Researcher: The target is chemocyanin from Lilium longiflorum: VVYTVGDGGGWTFGTSGWPAGKTFRAGDVLVFKYNPAVHNVVSVPAGGYKSCTASPGSRVFKSGDDRITLSRGTNYFICSVPGHCQGGLKIAVTAA

The starting minibinder is: SLLLKRIEKAERKYVELGKEMAKDPDMPSKLINMNVSGIKVLKVVKKMAKEAKTELQKKFALGLAKGHERVFEALVEMIKEYLREKAARQ

The predicted pose of the binder on its target:
Amino acid sequence: VVYTVGDGGGWTFGTSGWPAGKTFRAGDVLVFKYNPAVHNVVSVPAGGYKSCTASPGSRVFKSGDDRITLSRGTNYFICSVPGHCQGGLKIAVTAA
Amino acid sequence: SLLLKRIEKAERKYVELGKEMAKDPDMPSKLINMNVSGIKVLKVVKKMAKEAKTELQKKFALGLAKGHERVFEALVEMIKEYLREKAARQ
Repeated sequence: VVYTVGDGGGWTFGTSGWPAGKTFRAGDVLVFKYNPAVHNVVSVPAGGYKSCTASPGSRVFKSGDDRITLSRGTNYFICSVPGHCQGGLKIAVTAA
Repeated sequence: SLLLKRIEKAERKYVELGKEMAKDPDMPSKLINMNVSGIKVLKVVKKMAKEAKTELQKKFALGLAKGHERVFEALVEMIKEYLREKAARQ
């Protein structure tokens, strides 16, 4: 299944609750739509999600229309523009 | 416009906070980066608002402005925590 993160609103502030009520599986695709002058998408481990840290070696996307395939388990994404993750722009998506 | 006034107010709050932060030479670079980045992004958001032709474009700019108000509040709380920790070390 292909999901557009945040539906019509896209990847921006207020999107953190978007995964609720959805069932995700490994191989599903998340589409992140946003203005690349303002946001990015960083795939991070659980620690980076909690601390809002994009450590060296993190996968960084900045096209404004990123398509990311879910792995089994919890997939964590943040915006690493300073302050944005702290302001709530992050999601955790668990795929079976 | 009301949207532009909101964005400009948020930008002014970041600028004034930055002036206060600069008084402390030990201010963590993480907090300085949040402040500087907030100013940079709000300038982009201001341009988006000035160039917006559709209600959807205006809504995106408004959402970003509201988001940066929340980032500002988070920054203030982190600064307060830093100041509490600094005081405790004395």

Modeller: Every structure and binding outcome here is predicted by computation, not measured.

Researcher: What happens in the first round, with L64V/G67F/R70F in the binder's third helix?

Modeller: The modelled interface deteriorates sharply. Binder Leu64 originally rests against target Phe13, Val38 and His39, while binder Gly67 and Arg70 graze that phenylalanine. The variant has no reliable placement. Two new rings may crowd the surface, but their effect is inseparable from shortening the leucine.

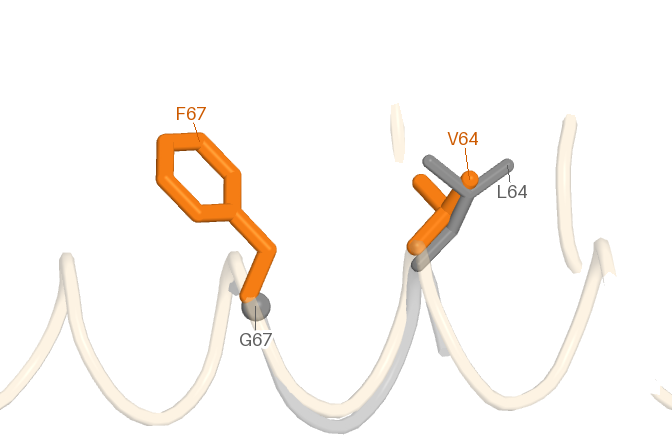
L64V/G67F, with the old binder overlaid on the new pose, old side chains gray and new ones orange; target residues, blue when present, are too distant to draw. Here and below, any dashes link polar atoms that lie close in one sampled model; only those that persist from model to model count as bonds in the text.

Researcher: And K30N/N33L/V41L, in the second helix?

Modeller: Against the start, the interface deteriorates. Binder Leu33 keeps the contact with target Pro82 and binder Leu41 remains peripheral, but position 30 loses its faint touch on target Ser51 and Gln86. Binder His68 also stops packing against target Phe13, which may contribute.

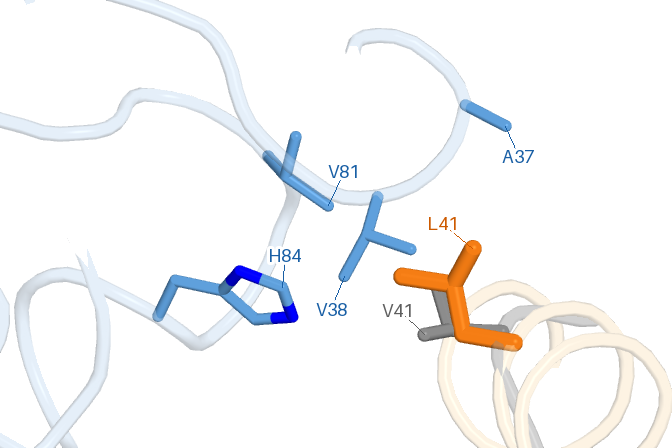
V41L beside target Ala37, Val38, Val81 and His84.

Researcher: How does S37L/M48T/R70H fare?

Modeller: It brings a large deterioration, with no dependable pose. The binder's small Ser37 sits against target Pro82, whereas its Met48 and Arg70 only skim the target. Leucine may be too bulky at 37, though this round cannot assign blame.

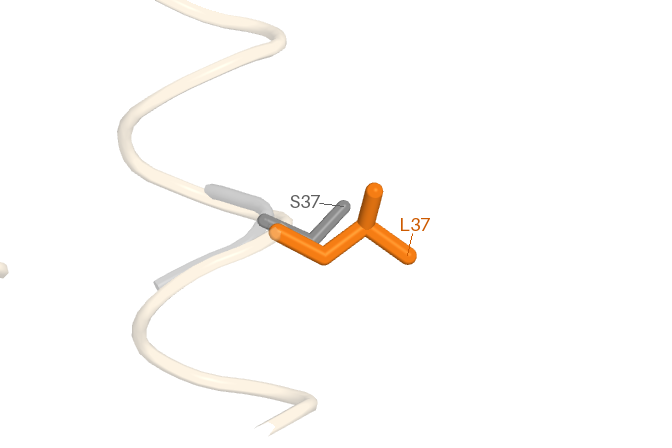
S37L, with the old binder overlaid on the new pose and no target residue near enough to draw.

Researcher: What about the polar pair V41N/L64H?

Modeller: The interface deteriorates badly. Binder Asn41 gains a hydrogen bond to target His84, and binder His64 trades leucine's packing for bonds to target Thr12 and His39. However, target His84 loses its bond to binder His68 and its packing with binder Val71. The new bonds may not repay those losses and the cost of burying polar groups.

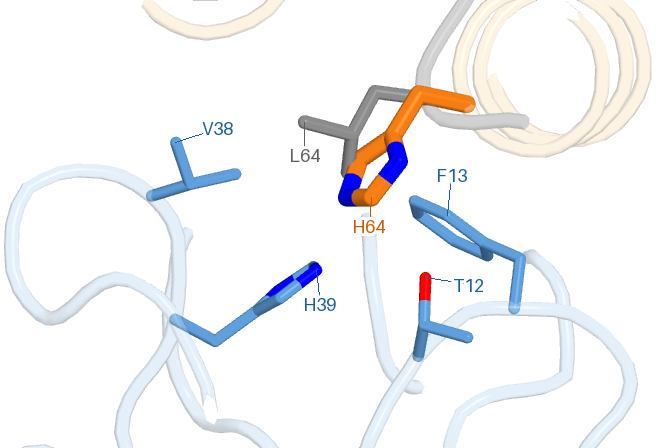
L64H among target Thr12, Phe13, Val38 and His39.

Researcher: What does V41I do alone?

Modeller: It makes the interface deteriorate. The extra carbon turns a light touch on target Val38 into packing, and binder Met78 settles against target Gln86, but binder Val71 leaves target His84. A local gain may disturb the fit elsewhere.

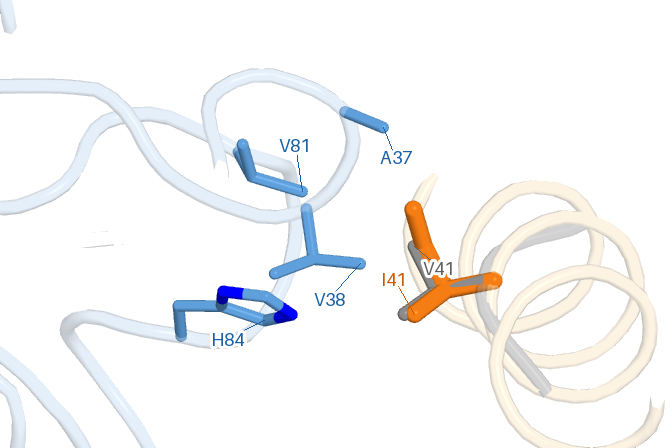
V41I with target Ala37, Val38, Val81 and His84.

Researcher: And two tyrosines, H68Y/V71Y?

Modeller: The deterioration is severe. In the start, binder His68 and Val71 both lie against target Phe13 and His84, with a hydrogen bond between the histidines. The variant cannot be placed with confidence, perhaps because this patch lacks room for both larger rings.

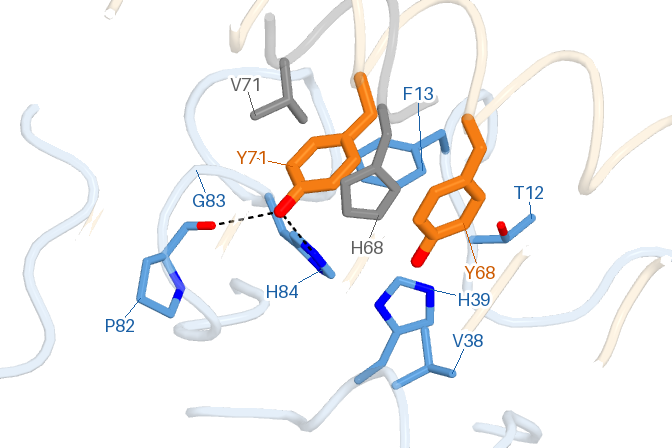
H68Y/V71Y near target Thr12, Phe13, Val38, His39, Pro82, Gly83 and His84.

Researcher: Where does N33V/A74H lead?

Modeller: To a deterioration. Binder positions 33 and 74 still meet target Pro82 and Gln86, respectively, so their own contacts explain little. The visible loss is binder Val71's packing against target His84.

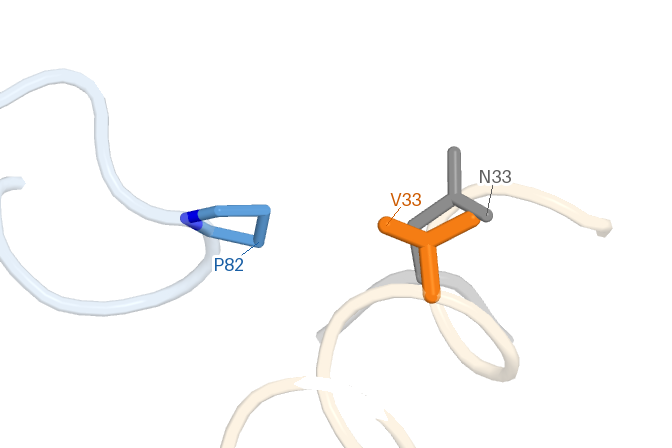
N33V beside target Pro82.

Researcher: What comes of S37M/L64Y/G67V?

Modeller: The modelled interface deteriorates greatly, leaving no trustworthy pose. All three substitutions add bulk, at 37 against target Pro82 and at 64 and 67 near target Phe13. Crowding is plausible, but no single substitution is isolated.

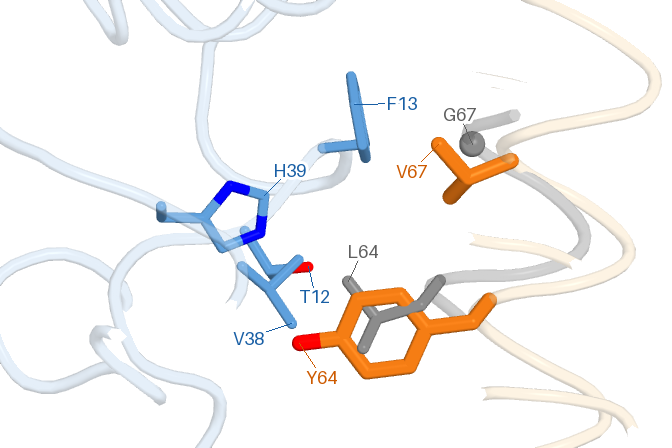
L64Y/G67V with target Thr12, Phe13, Val38 and His39.

Researcher: And M34Y/H68T?

Modeller: Again the interface deteriorates heavily, and the placement is uncertain. Binder Met34 normally lies along target Pro82, Gly83 and Gln86. A rigid tyrosine may follow that surface poorly, while threonine at 68 may be too short to reach target His84.

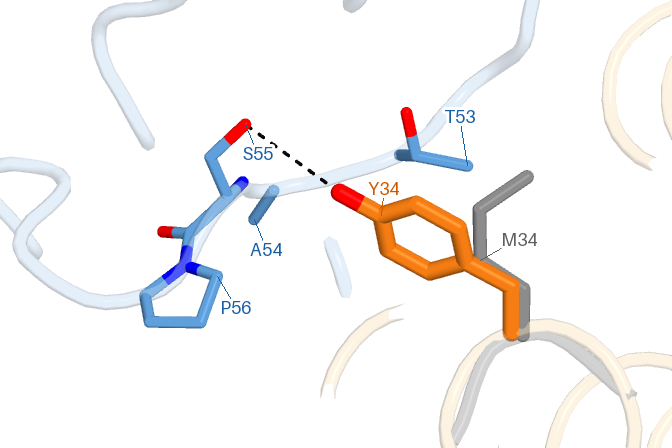
M34Y near target Thr53, Ala54, Ser55 and Pro56, with the old binder overlaid on the new pose.

Researcher: How about L64Q/V71Y?

Modeller: The interface probably deteriorates. Binder Gln64 exchanges leucine's packing for hydrogen bonds to the backbone of target Gly9 and Trp11, and binder Tyr71 lies against target Phe13, His84 and Gly87. The binder shifts, taking its Met34 and Ser37 off target Pro82, which may offset the new contacts.

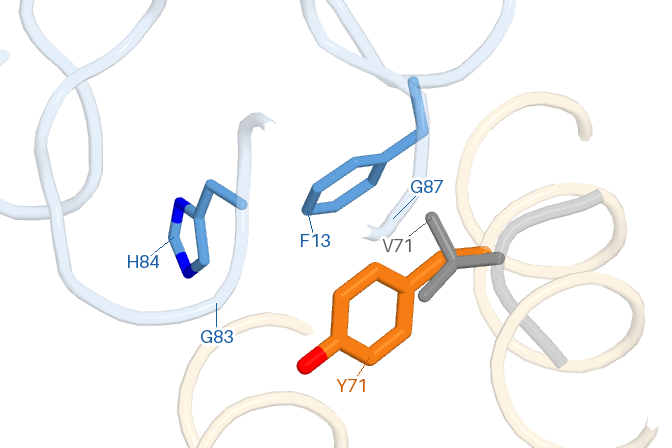
V71Y with target Phe13, Gly83, His84 and Gly87, the old binder overlaid on the new pose.

Researcher: What is predicted for S37I/M48Q/H68Q?

Modeller: A steep deterioration, without a credible pose. The substitutions put a branched side chain where serine meets target Pro82 and remove the histidine bonded to target His84. Every enlargement of binder Ser37 so far fares badly, though always alongside other substitutions.

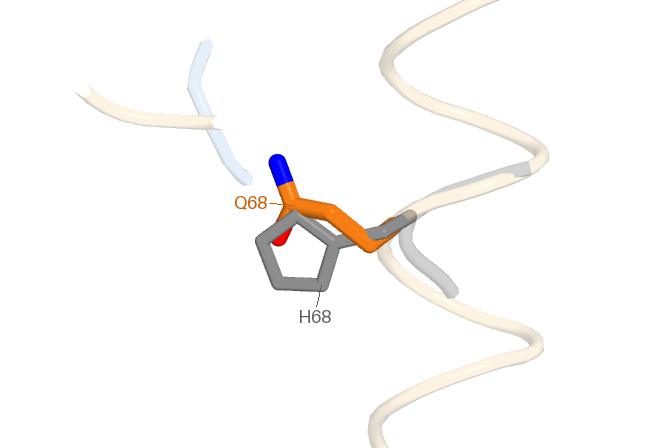
H68Q, with the old binder overlaid on the new pose and no target residue within drawing range.

Researcher: And M78N, further along the third helix?

Modeller: The interface deteriorates. Binder Met78 only brushes target Gln86, but the shorter, polar asparagine keeps no consistent contact, and binder Val71 loses target His84. The methionine may help support the nearby packing.

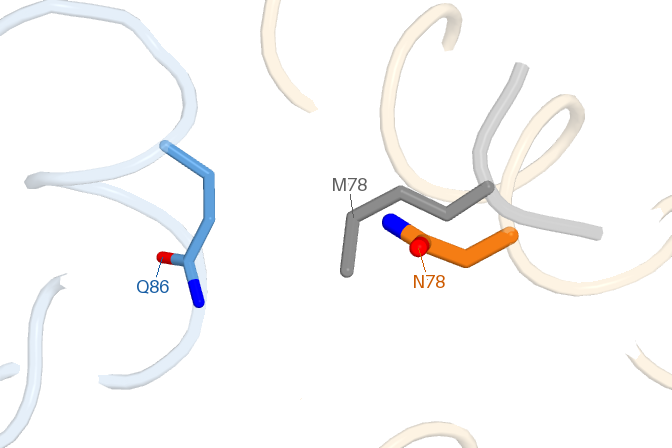
M78N beside target Gln86.

Researcher: What follows from V44M/A74N?

Modeller: The interface deteriorates drastically. Binder Val44 originally skims target Ala37 and Val38, and binder Ala74 fits against target Gln86. Both replacements are larger, but with no reliable pose the cause stays unclear.

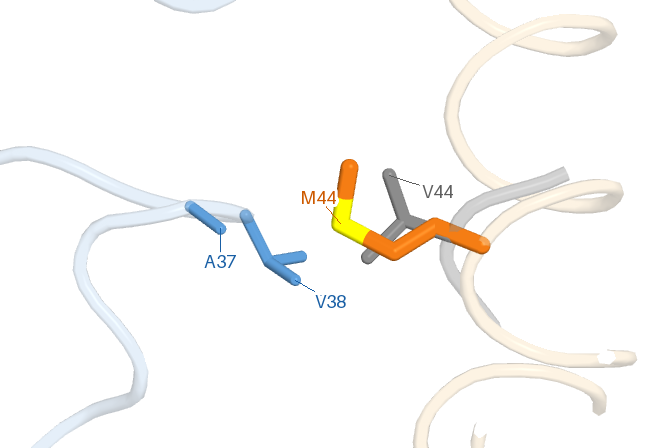
V44M near target Ala37 and Val38.

Researcher: What does H68L do by itself?

Modeller: The modelled interface deteriorates. Leucine still packs against target Phe13 but cannot hydrogen-bond to target His84, which also loses binder Val71. That suggests the bond helps hold this patch together. The start remains the best design so far.

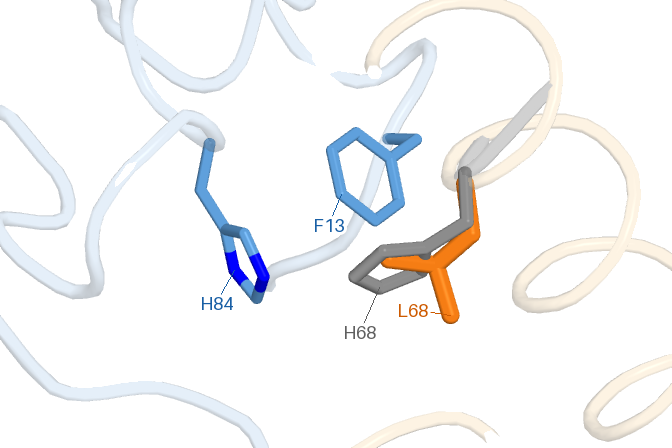
H68L with target Phe13 and His84.

Researcher: And F60Q, in the third helix?

Modeller: The interface improves slightly, making this the best design so far. Binder Phe60 hardly reaches target Gly8 and Gly9, and glutamine has no lasting target contact. A polar residue may suit this edge, although the contacts do not explain the gain.

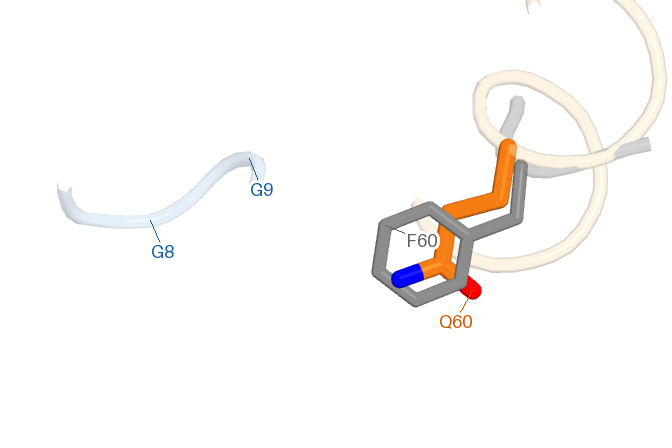
F60Q near target Gly8 and Gly9.

Researcher: With F60Q carried forward, what does M48Q do?

Modeller: It causes a deterioration and is dropped. Binder Gln48 replaces methionine's glancing contacts with a hydrogen bond to target Asn35. Meanwhile, binder Asn33 and Val41 lose the packing they have in the best design so far, against target Pro82 and Val38 respectively. The bond seems a poor exchange.

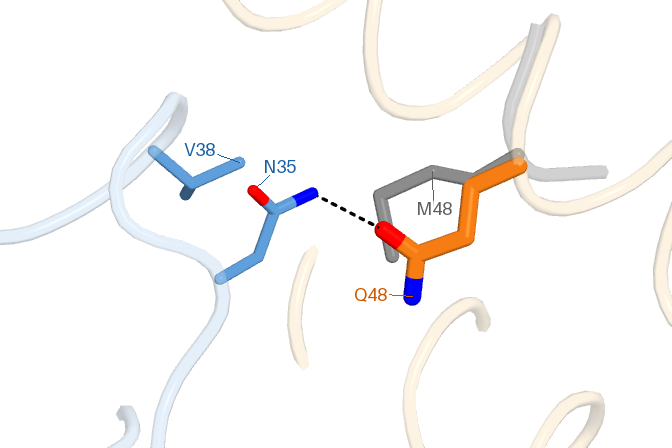
M48Q beside target Asn35 and Val38.

Researcher: How does V41I/G63R/A74V compare?

Modeller: The interface improves, and all three are kept. Where glycine only grazes target Phe13, binder Arg63 hydrogen-bonds to that residue's backbone and lies against target Thr12. Binder Val74 firms up a now faint contact with target Gln86, and binder Ile41 maintains packing on target Val38.

Since V41I alone is unfavorable in the start, the other two may supply the gain, but neither is isolated. Binder Val71 loses target His84 here too, so that loss cannot by itself decide an outcome.

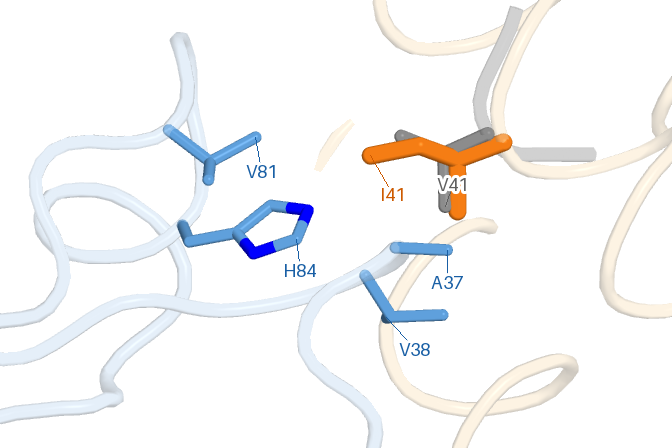
V41I among target Ala37, Val38, Val81 and His84.

Researcher: And V44H on that design?

Modeller: The interface deteriorates, so valine stays. Binder His44 turns light contacts into packing on target Ala37 and Val38 and a hydrogen bond to target Asn35. These gains do not explain the outcome, though stripping water from histidine may be costly.

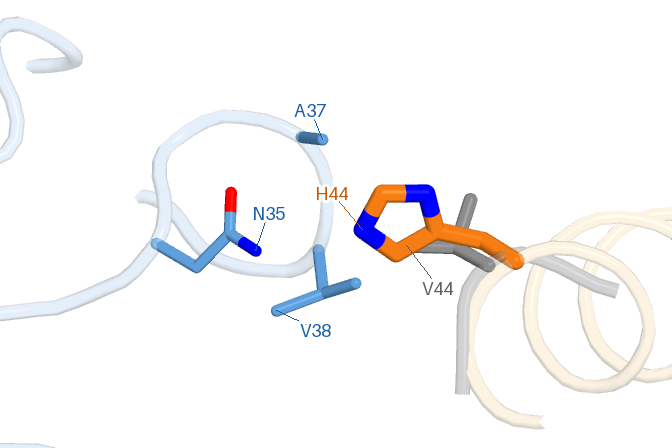
V44H with target Asn35, Ala37 and Val38.

Researcher: What about L64E/H68L?

Modeller: The modelled interface improves, and both are kept. Binder Glu64 gives up leucine's packing on target Phe13 and Val38, stays against target His39, and hydrogen-bonds to it and target Thr12. Binder Leu68 loses the bond to target His84, but binder Ile41 now packs against target Val81 and His84, and binder Val44 against target Val38.

H68L alone is unfavorable in the start, which hints that glutamate helps, though the backgrounds differ. Histidine at 64 bonds to the same partners in an unfavorable round, so the benefit may depend on the carboxylate or the accompanying nonpolar packing.

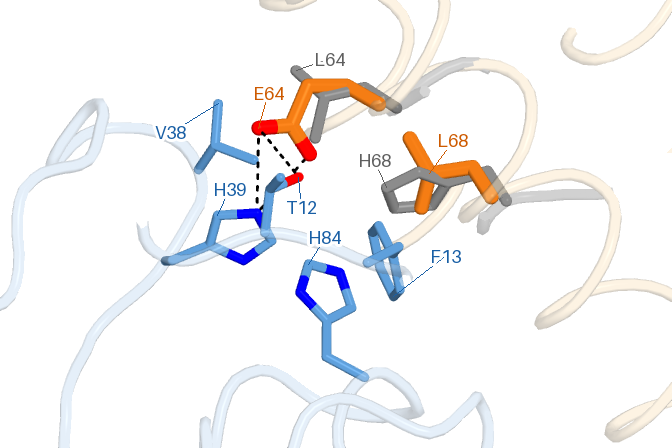
L64E/H68L among target Thr12, Phe13, Val38, His39 and His84.

Researcher: Which design is best overall?

Modeller: The one carrying V41I/F60Q/G63R/L64E/H68L/A74V. Its interface is confidently predicted and improves greatly on the start: SLLLKRIEKAERKYVELGKEMAKDPDMPSKLINMNVSGIKILKVVKKMAKEAKTELQKKQALREAKGLERVFEVLVEMIKEYLREKAARQ

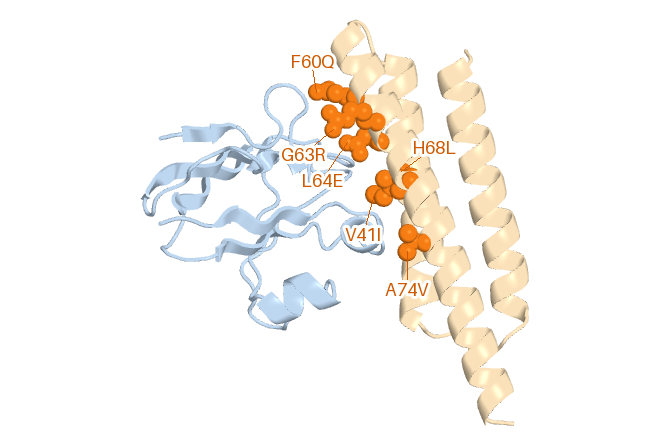
The final complex, with the target pale blue, the binder pale orange and side chains that differ from the start as orange spheres.

Researcher: What does this target want from a binder?

Modeller: The predictions favor two helices combining compact packing with a polar patch. On the binder's second helix, Asn33, flexible Met34 and small Ser37 cover target Pro82. Nonpolar binder Ile41 and Val44 meet target Val38, with the isoleucine extending to target Val81 and His84.

On the third helix, a long hydrogen-bond donor, Arg63, reaches the backbone of target Phe13, and an acceptor, Glu64, engages target Thr12 and His39. Compact valines at binder positions 71 and 74 cover target Phe13, Gly83 and Gln86. Glutamine is slightly preferred at binder position 60, while leucine at 68 is favored only in combination with L64E.

The predictions discourage extra bulk at binder positions 37 and 67 and tyrosine at 71, although that evidence comes from combined substitutions. They also disfavor the polar replacements at binder positions 44, 48 and 78, even where these add a hydrogen bond to target Asn35.